# Mutating an antibody Fv against Haemophilus influenzae UPF0102 protein CGSHiGG_01960

Target sequence: MFSLKRQQGASFEHQARLFLESKGLTFIAANQNFKCGELDLIMNDKETIVFVEVRQRSHSAYGSAIESVDWRKQQKWLDAANLWLAKQNMSLEDANCRFDLIAFGKTPQDIQWIPNFLD

Starting Fv, numbered sequentially along each chain: VH: EVQLVESGGGLVQPGGSLRLSCAASGFTGSTRISHWVRQAPGKGLEWVGAINMRVGITNYADSVKGRFTISADTSKNTAYLQMNSLRAEDTAVYYCARPVSRRYIHVFGYWGQGTLVTVSS VL: DIQMTQSPSSLSASVGDRVTITCRASQVISSYLAWYQQKPGKAPKLLIYAASTLQSGVPSRFSGSGSGTDFTLTISSLQPEDFATYYCQQWFDFPLTFGQGTKVEIK

The predicted pose of the binder on its target:
Amino acid sequence: MFSLKRQQGASFEHQARLFLESKGLTFIAANQNFKCGELDLIMNDKETIVFVEVRQRSHSAYGSAIESVDWRKQQKWLDAANLWLAKQNMSLEDANCRFDLIAFGKTPQDIQWIPNFLD
Amino acid sequence: EVQLVESGGGLVQPGGSLRLSCAASGFTGSTRISHWVRQAPGKGLEWVGAINMRVGITNYADSVKGRFTISADTSKNTAYLQMNSLRAEDTAVYYCARPVSRRYIHVFGYWGQGTLVTVSS
Amino acid sequence: DIQMTQSPSSLSASVGDRVTITCRASQVISSYLAWYQQKPGKAPKLLIYAASTLQSGVPSRFSGSGSGTDFTLTISSLQPEDFATYYCQQWFDFPLTFGQGTKVEIK
Repeated sequence: MFSLKRQQGASFEHQARLFLESKGLTFIAANQNFKCGELDLIMNDKETIVFVEVRQRSHSAYGSAIESVDWRKQQKWLDAANLWLAKQNMSLEDANCRFDLIAFGKTPQDIQWIPNFLD
Repeated sequence: EVQLVESGGGLVQPGGSLRLSCAASGFTGSTRISHWVRQAPGKGLEWVGAINMRVGITNYADSVKGRFTISADTSKNTAYLQMNSLRAEDTAVYYCARPVSRRYIHVFGYWGQGTLVTVSS
Repeated sequence: DIQMTQSPSSLSASVGDRVTITCRASQVISSYLAWYQQKPGKAPKLLIYAASTLQSGVPSRFSGSGSGTDFTLTISSLQPEDFATYYCQQWFDFPLTFGQGTKVEIK
């Protein structure tokens, strides 16, 4: 049985996918769940695998969705990516890949794309 | 060839301020996360905080939250620790540290040699 | 916060001895544990990460084991350069925390 993230998160994930497709990326997978962590969105940018974390502005007084990125989740994100790559007979060490953040602000049109968020 | 060099340590009175720098060179393939770890004389290691230098997001230990601020200048590959409202218990050697690898971003593979901060009247 | 408790706090050993240092986490941390060596006046040096992975350049006499809450660093045959203080560190959750250290002294 698969589990979905929050219904709200799935909606923003789809909007992030459409945005990245409009920039020339192609879709590989979404909602990959592992015991150690989760992968929201996986895209292809030419020959580069792109792991995409999708965030929305937090409930805090802070104005930036980027500030909602959980420090604990950064390592879990890397661990999940490594497991997904292992299923493709690759590893973080070997794969041509990167980690991008898509942060939504107040409206769906308020999109901030940060390539190479971790590297 | 990776090298981390801390600077800015010294003697300061309680309530004072001091700014430490951590200049990185030879850095290739490692993440842009920078950590600060301190060690009081004769004591163990204590994590102080970290910055994701790509986006400026920070995290702090409770013992320093509200008094210390971590920042970075990515054009100089340098992280900073601004220490305000210093207390005697902040006396320590301050190390900067960087991740061992792309995968293990909270494991300290690279360390500077440290800079001593002494908070005393 | 996750508390890391090392045992013993110190020990005396002779060259050639097998040395075992333990580290216990206050909650399950999976294999998110690293070991560091520190000599007086020097920065810590990474020995082992992910509980059992030996860092490049570290002699094979060092090994790590464990998962969950209980972890062990073993030095199979103690050498003169191994007299130092050893720290465990968890990175399962924030704040990142270290054990209090284990000082290994010459007998």

All structures and effects here are computed by comparing predicted interfaces, and none is measured.

## Candidate 1

The mutations are VH S30K/T31H/R54W. VH Ser30 and Thr31 graze target Asp119 and Leu118, while VH Arg54 hydrogen-bonds to the backbone of target Pro115 and leans on Phe117.

Predicted binding gets far worse. The model finds no reliable placement, so contacts cannot explain the drop, though tryptophan would struggle to reproduce arginine's flexible reach to the backbone.

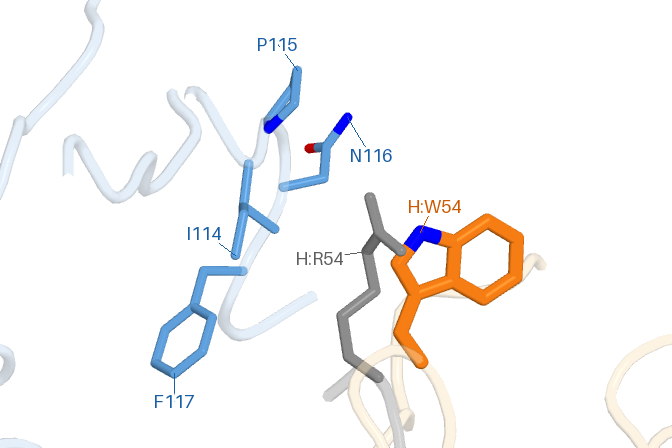
VH R54W near target Pro115 and Phe117, with the old side chain gray, the new one orange and target residues blue. The close-ups each come from a single predicted structure, whose polar contacts are dashed; the description keeps to bonds found in a majority of the models.

## Candidate 2

Here VH T31S/M53R joins VL D93S. VH Thr31 skims target Leu118, VH Met53 has no consistent partner, and VL Asp93 forms a salt bridge with target Arg72.

The model suggests much lower affinity, and the docking is uncertain. Removing the charge opposite Arg72 is one possible cause.

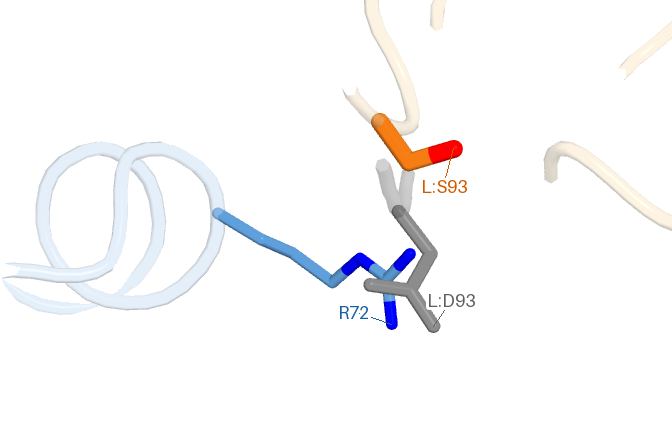
VL D93S beside target Arg72.

## Candidate 3

VH T31M/V55L comes with VL D93Y. Besides the light touch of VH Thr31 and the salt bridge of VL Asp93, this alters VH Val55, which rests against target Ile66 and Phe117.

Introducing these is expected to lower binding sharply. With no trustworthy complex, I cannot separate the lost charge from the added bulk.

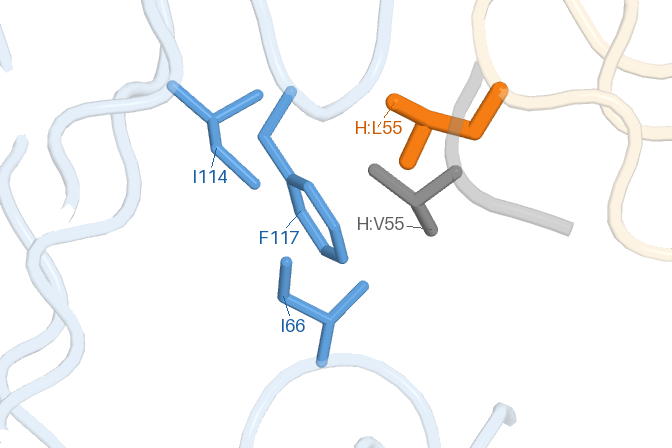
VH V55L among target Ile66, Ile114 and Phe117.

## Candidate 4

Next is VH T58G/Y104V with VL F94W. The VH Thr58 backbone hydrogen-bonds to target Trp71, VH Tyr104 brushes target Gln75, and VL Phe94 lies against target Trp71 and Arg72.

The substitutions greatly reduce predicted affinity, leaving no convincing binding mode. A flexible glycine and a larger ring might each unsettle the site around Trp71.

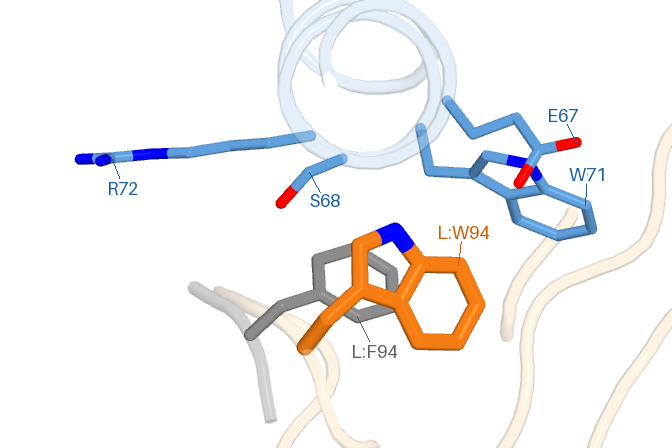
VL F94W near target Trp71 and Arg72.

## Candidate 5

VH S30N/R54H is paired with VL F94K. VH Ser30 sits just by target Asp119, VH Arg54 engages target Pro115 and Phe117, and VL Phe94 covers target Trp71 and Arg72.

The computed outcome is a large loss, again without a dependable structure. Histidine may be too short to reach Pro115, and lysine could repel Arg72.

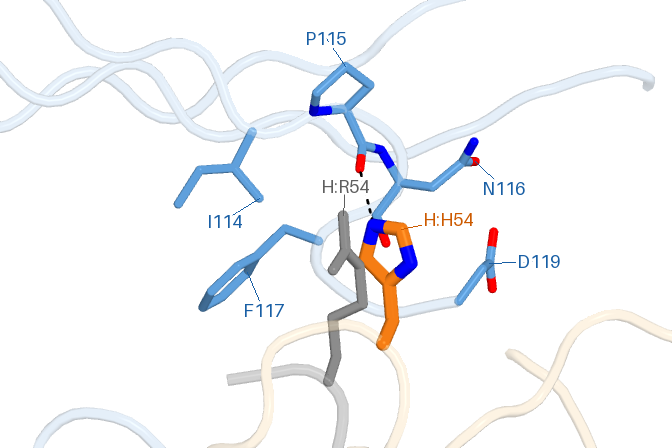
VH R54H near target Pro115 and Phe117.

## Candidate 6

This combines VH I57M/I105V with VL Y32Q. VH Ile57 nestles among target Ile66, Val69, Trp71 and Phe117. VH Ile105 contacts target Gln74, Gln75 and Leu78, and VL Tyr32 hydrogen-bonds to target Asp79.

Against the reference, still the starting Fv, this is predicted to be the weaker binder. VH Met57 only grazes Trp71, VH Val105 loses Gln74, and VL Gln32 gives up Asp79. Thinner packing and the missing hydrogen bond probably share the cost.

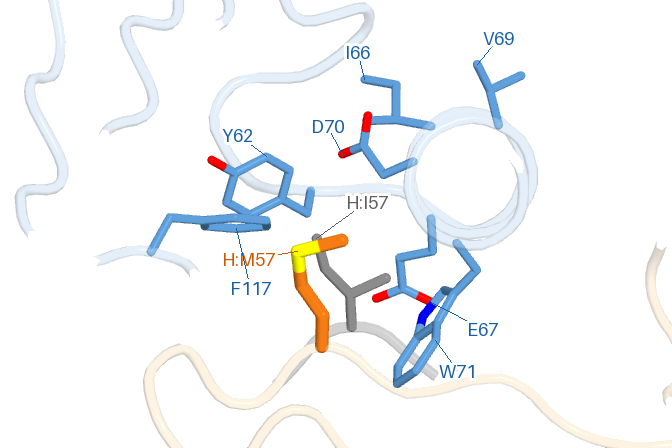
VH I57M near target Ile66, Val69, Trp71 and Phe117.

## Candidate 7

VH I57F and VL D93A replace the isoleucine in that hydrophobic patch and the aspartate paired with target Arg72.

Modelled binding gets much worse, and the Fv has no credible placement. The patch may need isoleucine's shape as well as its greasiness, but the lost salt bridge confounds that reading.

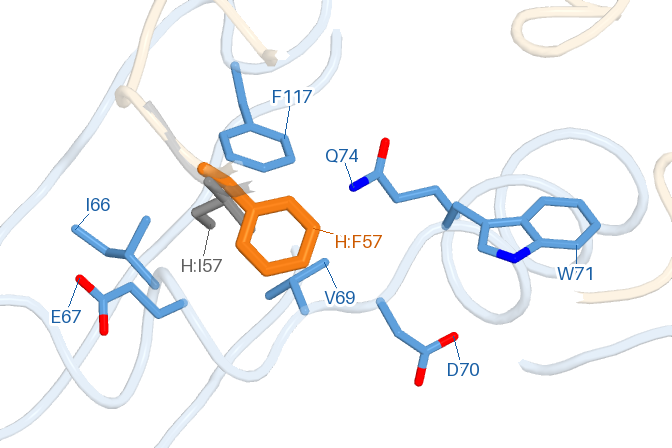
VH I57F near target Ile66, Val69 and Trp71.

## Candidate 8

The pair is VH R32P/V55I. VH Arg32 hardly reaches target Leu118, and VH Val55 touches target Ile66 and Phe117.

The model puts affinity higher than before, and this becomes the reference. VH Pro32 settles against Leu118 and Asp119, while VH Ile55 extends to target Val69 and Ile114. VH Asn52 gains a hydrogen bond to target Gln74, though VH Arg102 loses packing against target Cys97. Isoleucine likely fills more of the patch while keeping valine's beta-branching, and proline may stiffen CDR-H1.

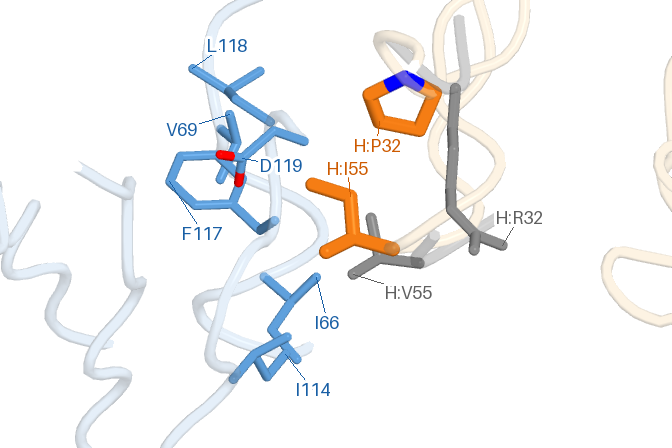
VH V55I/R32P with target Ile66, Val69, Ile114, Phe117, Leu118 and Asp119.

## Candidate 9

VH S34M/I105R accompanies VL F94E. VH Ser34 makes no regular contact, VH Ile105 lies along target Gln74, Gln75 and Leu78, and VL Phe94 meets target Trp71 and Arg72.

These mutations are predicted to cut binding heavily. VH Arg105 gains a salt bridge to target Asp119 but abandons both glutamines. VL Glu94 loses Arg72, and VH Ile33 and Asn52 slip off Trp71. The new charge pair apparently cannot pay for the disrupted packing.

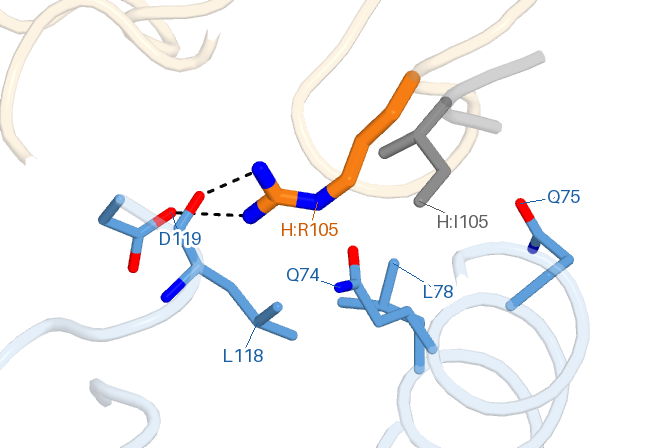
VH I105R near target Gln75, Leu78, Leu118 and Asp119.

## Candidate 10

Now comes VH S30G/A50T/R103Y. VH Ser30 skims target Asp119 and VH Ala50 touches target Trp71. VH Arg103 forms a salt bridge with target Asp79 and rests on target Asn82 and Leu92.

The set strongly reduces computed affinity. VH Thr50 still meets Trp71 and VH Tyr103 hydrogen-bonds to Asp79, but VH Asn52 and Ile105 lose Gln74, and Ile105 also loses its backbone bond to target Gln75. The bulkier threonine or tyrosine may be displacing these neighbours.

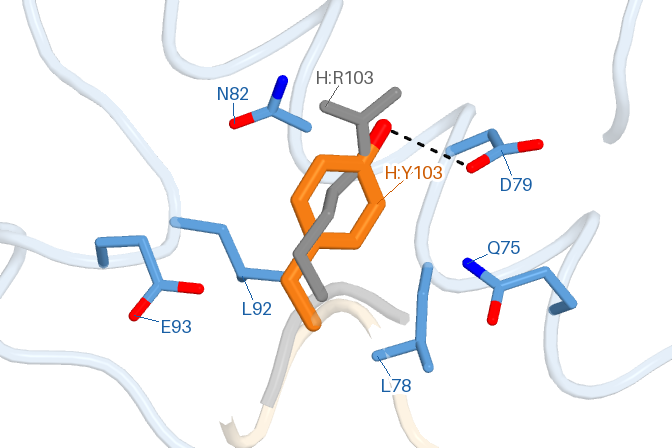
VH R103Y near target Leu78, Asp79, Asn82 and Leu92.

## Candidate 11

The mutations are VH G29Y/T31S/R103Q. VH Gly29 has no steady partner, VH Thr31 brushes target Leu118, and VH Arg103 pairs with target Asp79.

The predicted outcome is an improvement, and all three carry into the new reference. VH Gln103 hydrogen-bonds to both Asp79 and target Asn82, suggesting that a well-placed amide can replace the salt bridge. VH Ser30 now lies against target Asp119. VH Ser31 stays peripheral and VH Tyr29 finds no partner, so their contribution is unclear.

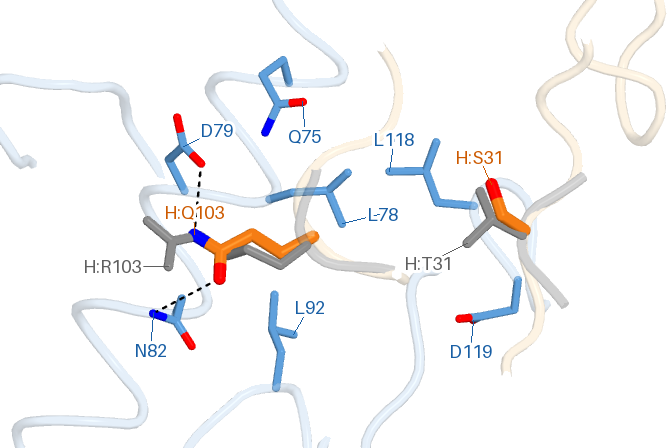
VH R103Q/T31S near target Asp79, Asn82, Leu118 and Asp119.

## Candidate 12

VH S31T goes with VL F92D/F94S. VH Ser31 grazes target Leu118 and Asp119. Both VL phenylalanines touch target Arg72, and VL Phe94 also meets target Trp71.

Versus the reference, this is expected to bind far more weakly. VL Asp92 gains a salt bridge to target Lys76, but VL Ser94, VH Ala50 and VH Thr58 all lose their hold on Trp71. Removing the ring at VL 94 plausibly loosens that whole site.

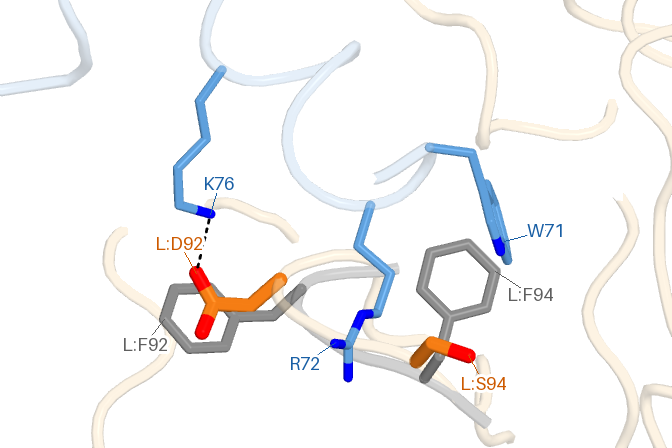
VL F94S/F92D near target Trp71, Arg72 and Lys76.

## Candidate 13

This one is VH S31R/I51L/I57Q. VH Ser31 and Ile51 have only marginal contacts, whereas VH Ile57 sits against target Ile66, Val69 and Trp71.

Predicted binding gets worse. VH Gln57 hydrogen-bonds to target Gln74 and the Ile66 and Val69 backbones, but VH Asn52 and Thr58 lose their bonds and VH Ile55 leaves Val69. Polar contacts seem a poor trade for isoleucine's fit.

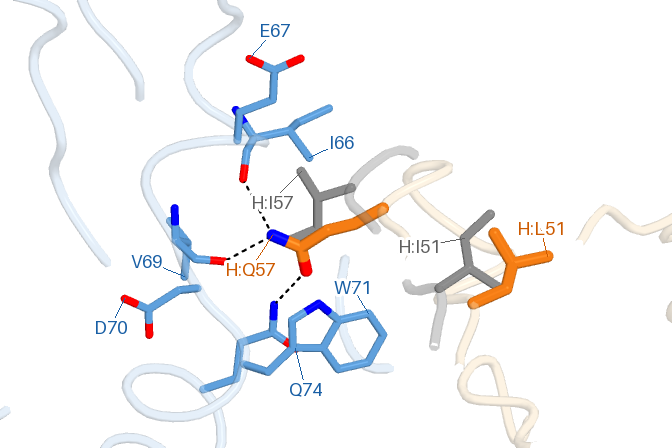
VH I57Q/I51L near target Ile66, Val69, Trp71 and Gln74.

## Candidate 14

VH S30R/H106N is combined with VL F92E. VH Ser30 touches target Asp119, VH His106 target Trp71, and VL Phe92 target Arg72.

The model suggests higher affinity, and the reference takes all three. VH Arg30 forms a salt bridge with Asp119, and VL Glu92 bridges to Arg72 and target Lys76. VH Asn106 leaves Trp71 and merely brushes target Gln75. The added charge pairs probably outweigh that loss.

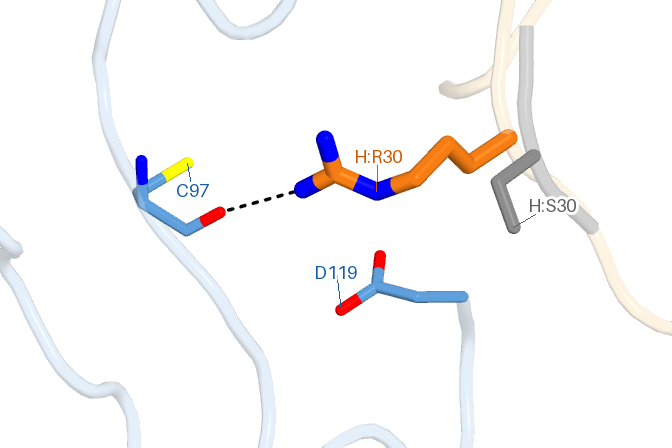
VH S30R near target Cys97 and Asp119.

## The resulting design

Candidate 14 is best overall, with a confidently modelled interface and far better predicted binding than the start. It carries VH G29Y/S30R/T31S/R32P/V55I/R103Q/H106N and VL F92E.

Final sequence: VH: EVQLVESGGGLVQPGGSLRLSCAASGFTYRSPISHWVRQAPGKGLEWVGAINMRIGITNYADSVKGRFTISADTSKNTAYLQMNSLRAEDTAVYYCARPVSRQYINVFGYWGQGTLVTVSS VL: DIQMTQSPSSLSASVGDRVTITCRASQVISSYLAWYQQKPGKAPKLLIYAASTLQSGVPSRFSGSGSGTDFTLTISSLQPEDFATYYCQQWEDFPLTFGQGTKVEIK

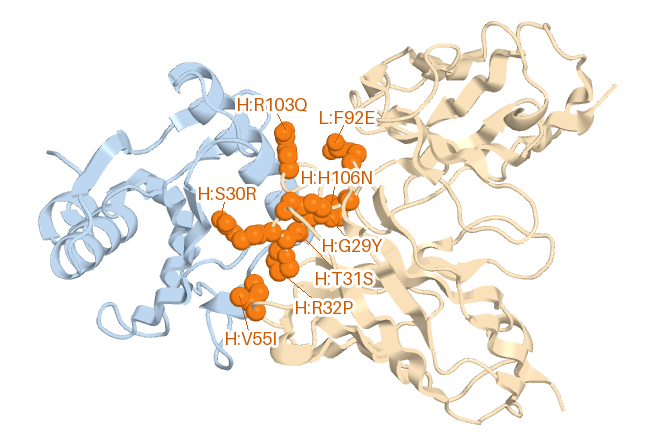
The final complex, target pale blue and Fv pale orange, with side chains that differ from the start as orange spheres.

## What this target wants

The predictions favor enclosing target Trp71 with VH Ile33, Ala50, Asn52, Ile57, Thr58 and Asn59, plus VL Phe94. They favor isoleucine at VH 55 against target Ile66, Val69, Ile114 and Phe117, proline at VH 32 against target Leu118, and isoleucine at VH 105 along target Gln74, Gln75 and Leu78.

Around this core, they favor complementary polar groups: VH Arg30 and Arg102 for target Asp119, VH Arg54 for the target Pro115 backbone, VH Gln103 for target Asp79 and Asn82, and acidic VL 92 and 93 beside target Arg72, with Glu92 also reaching Lys76.

They disfavor trading core packing for new salt bridges or hydrogen bonds. Every candidate replacing VH Arg54, Ile57 or Ile105, or VL Asp93 or Phe94, is predicted to bind less well. No mutation is tested alone, however, so each single-position preference remains an inference.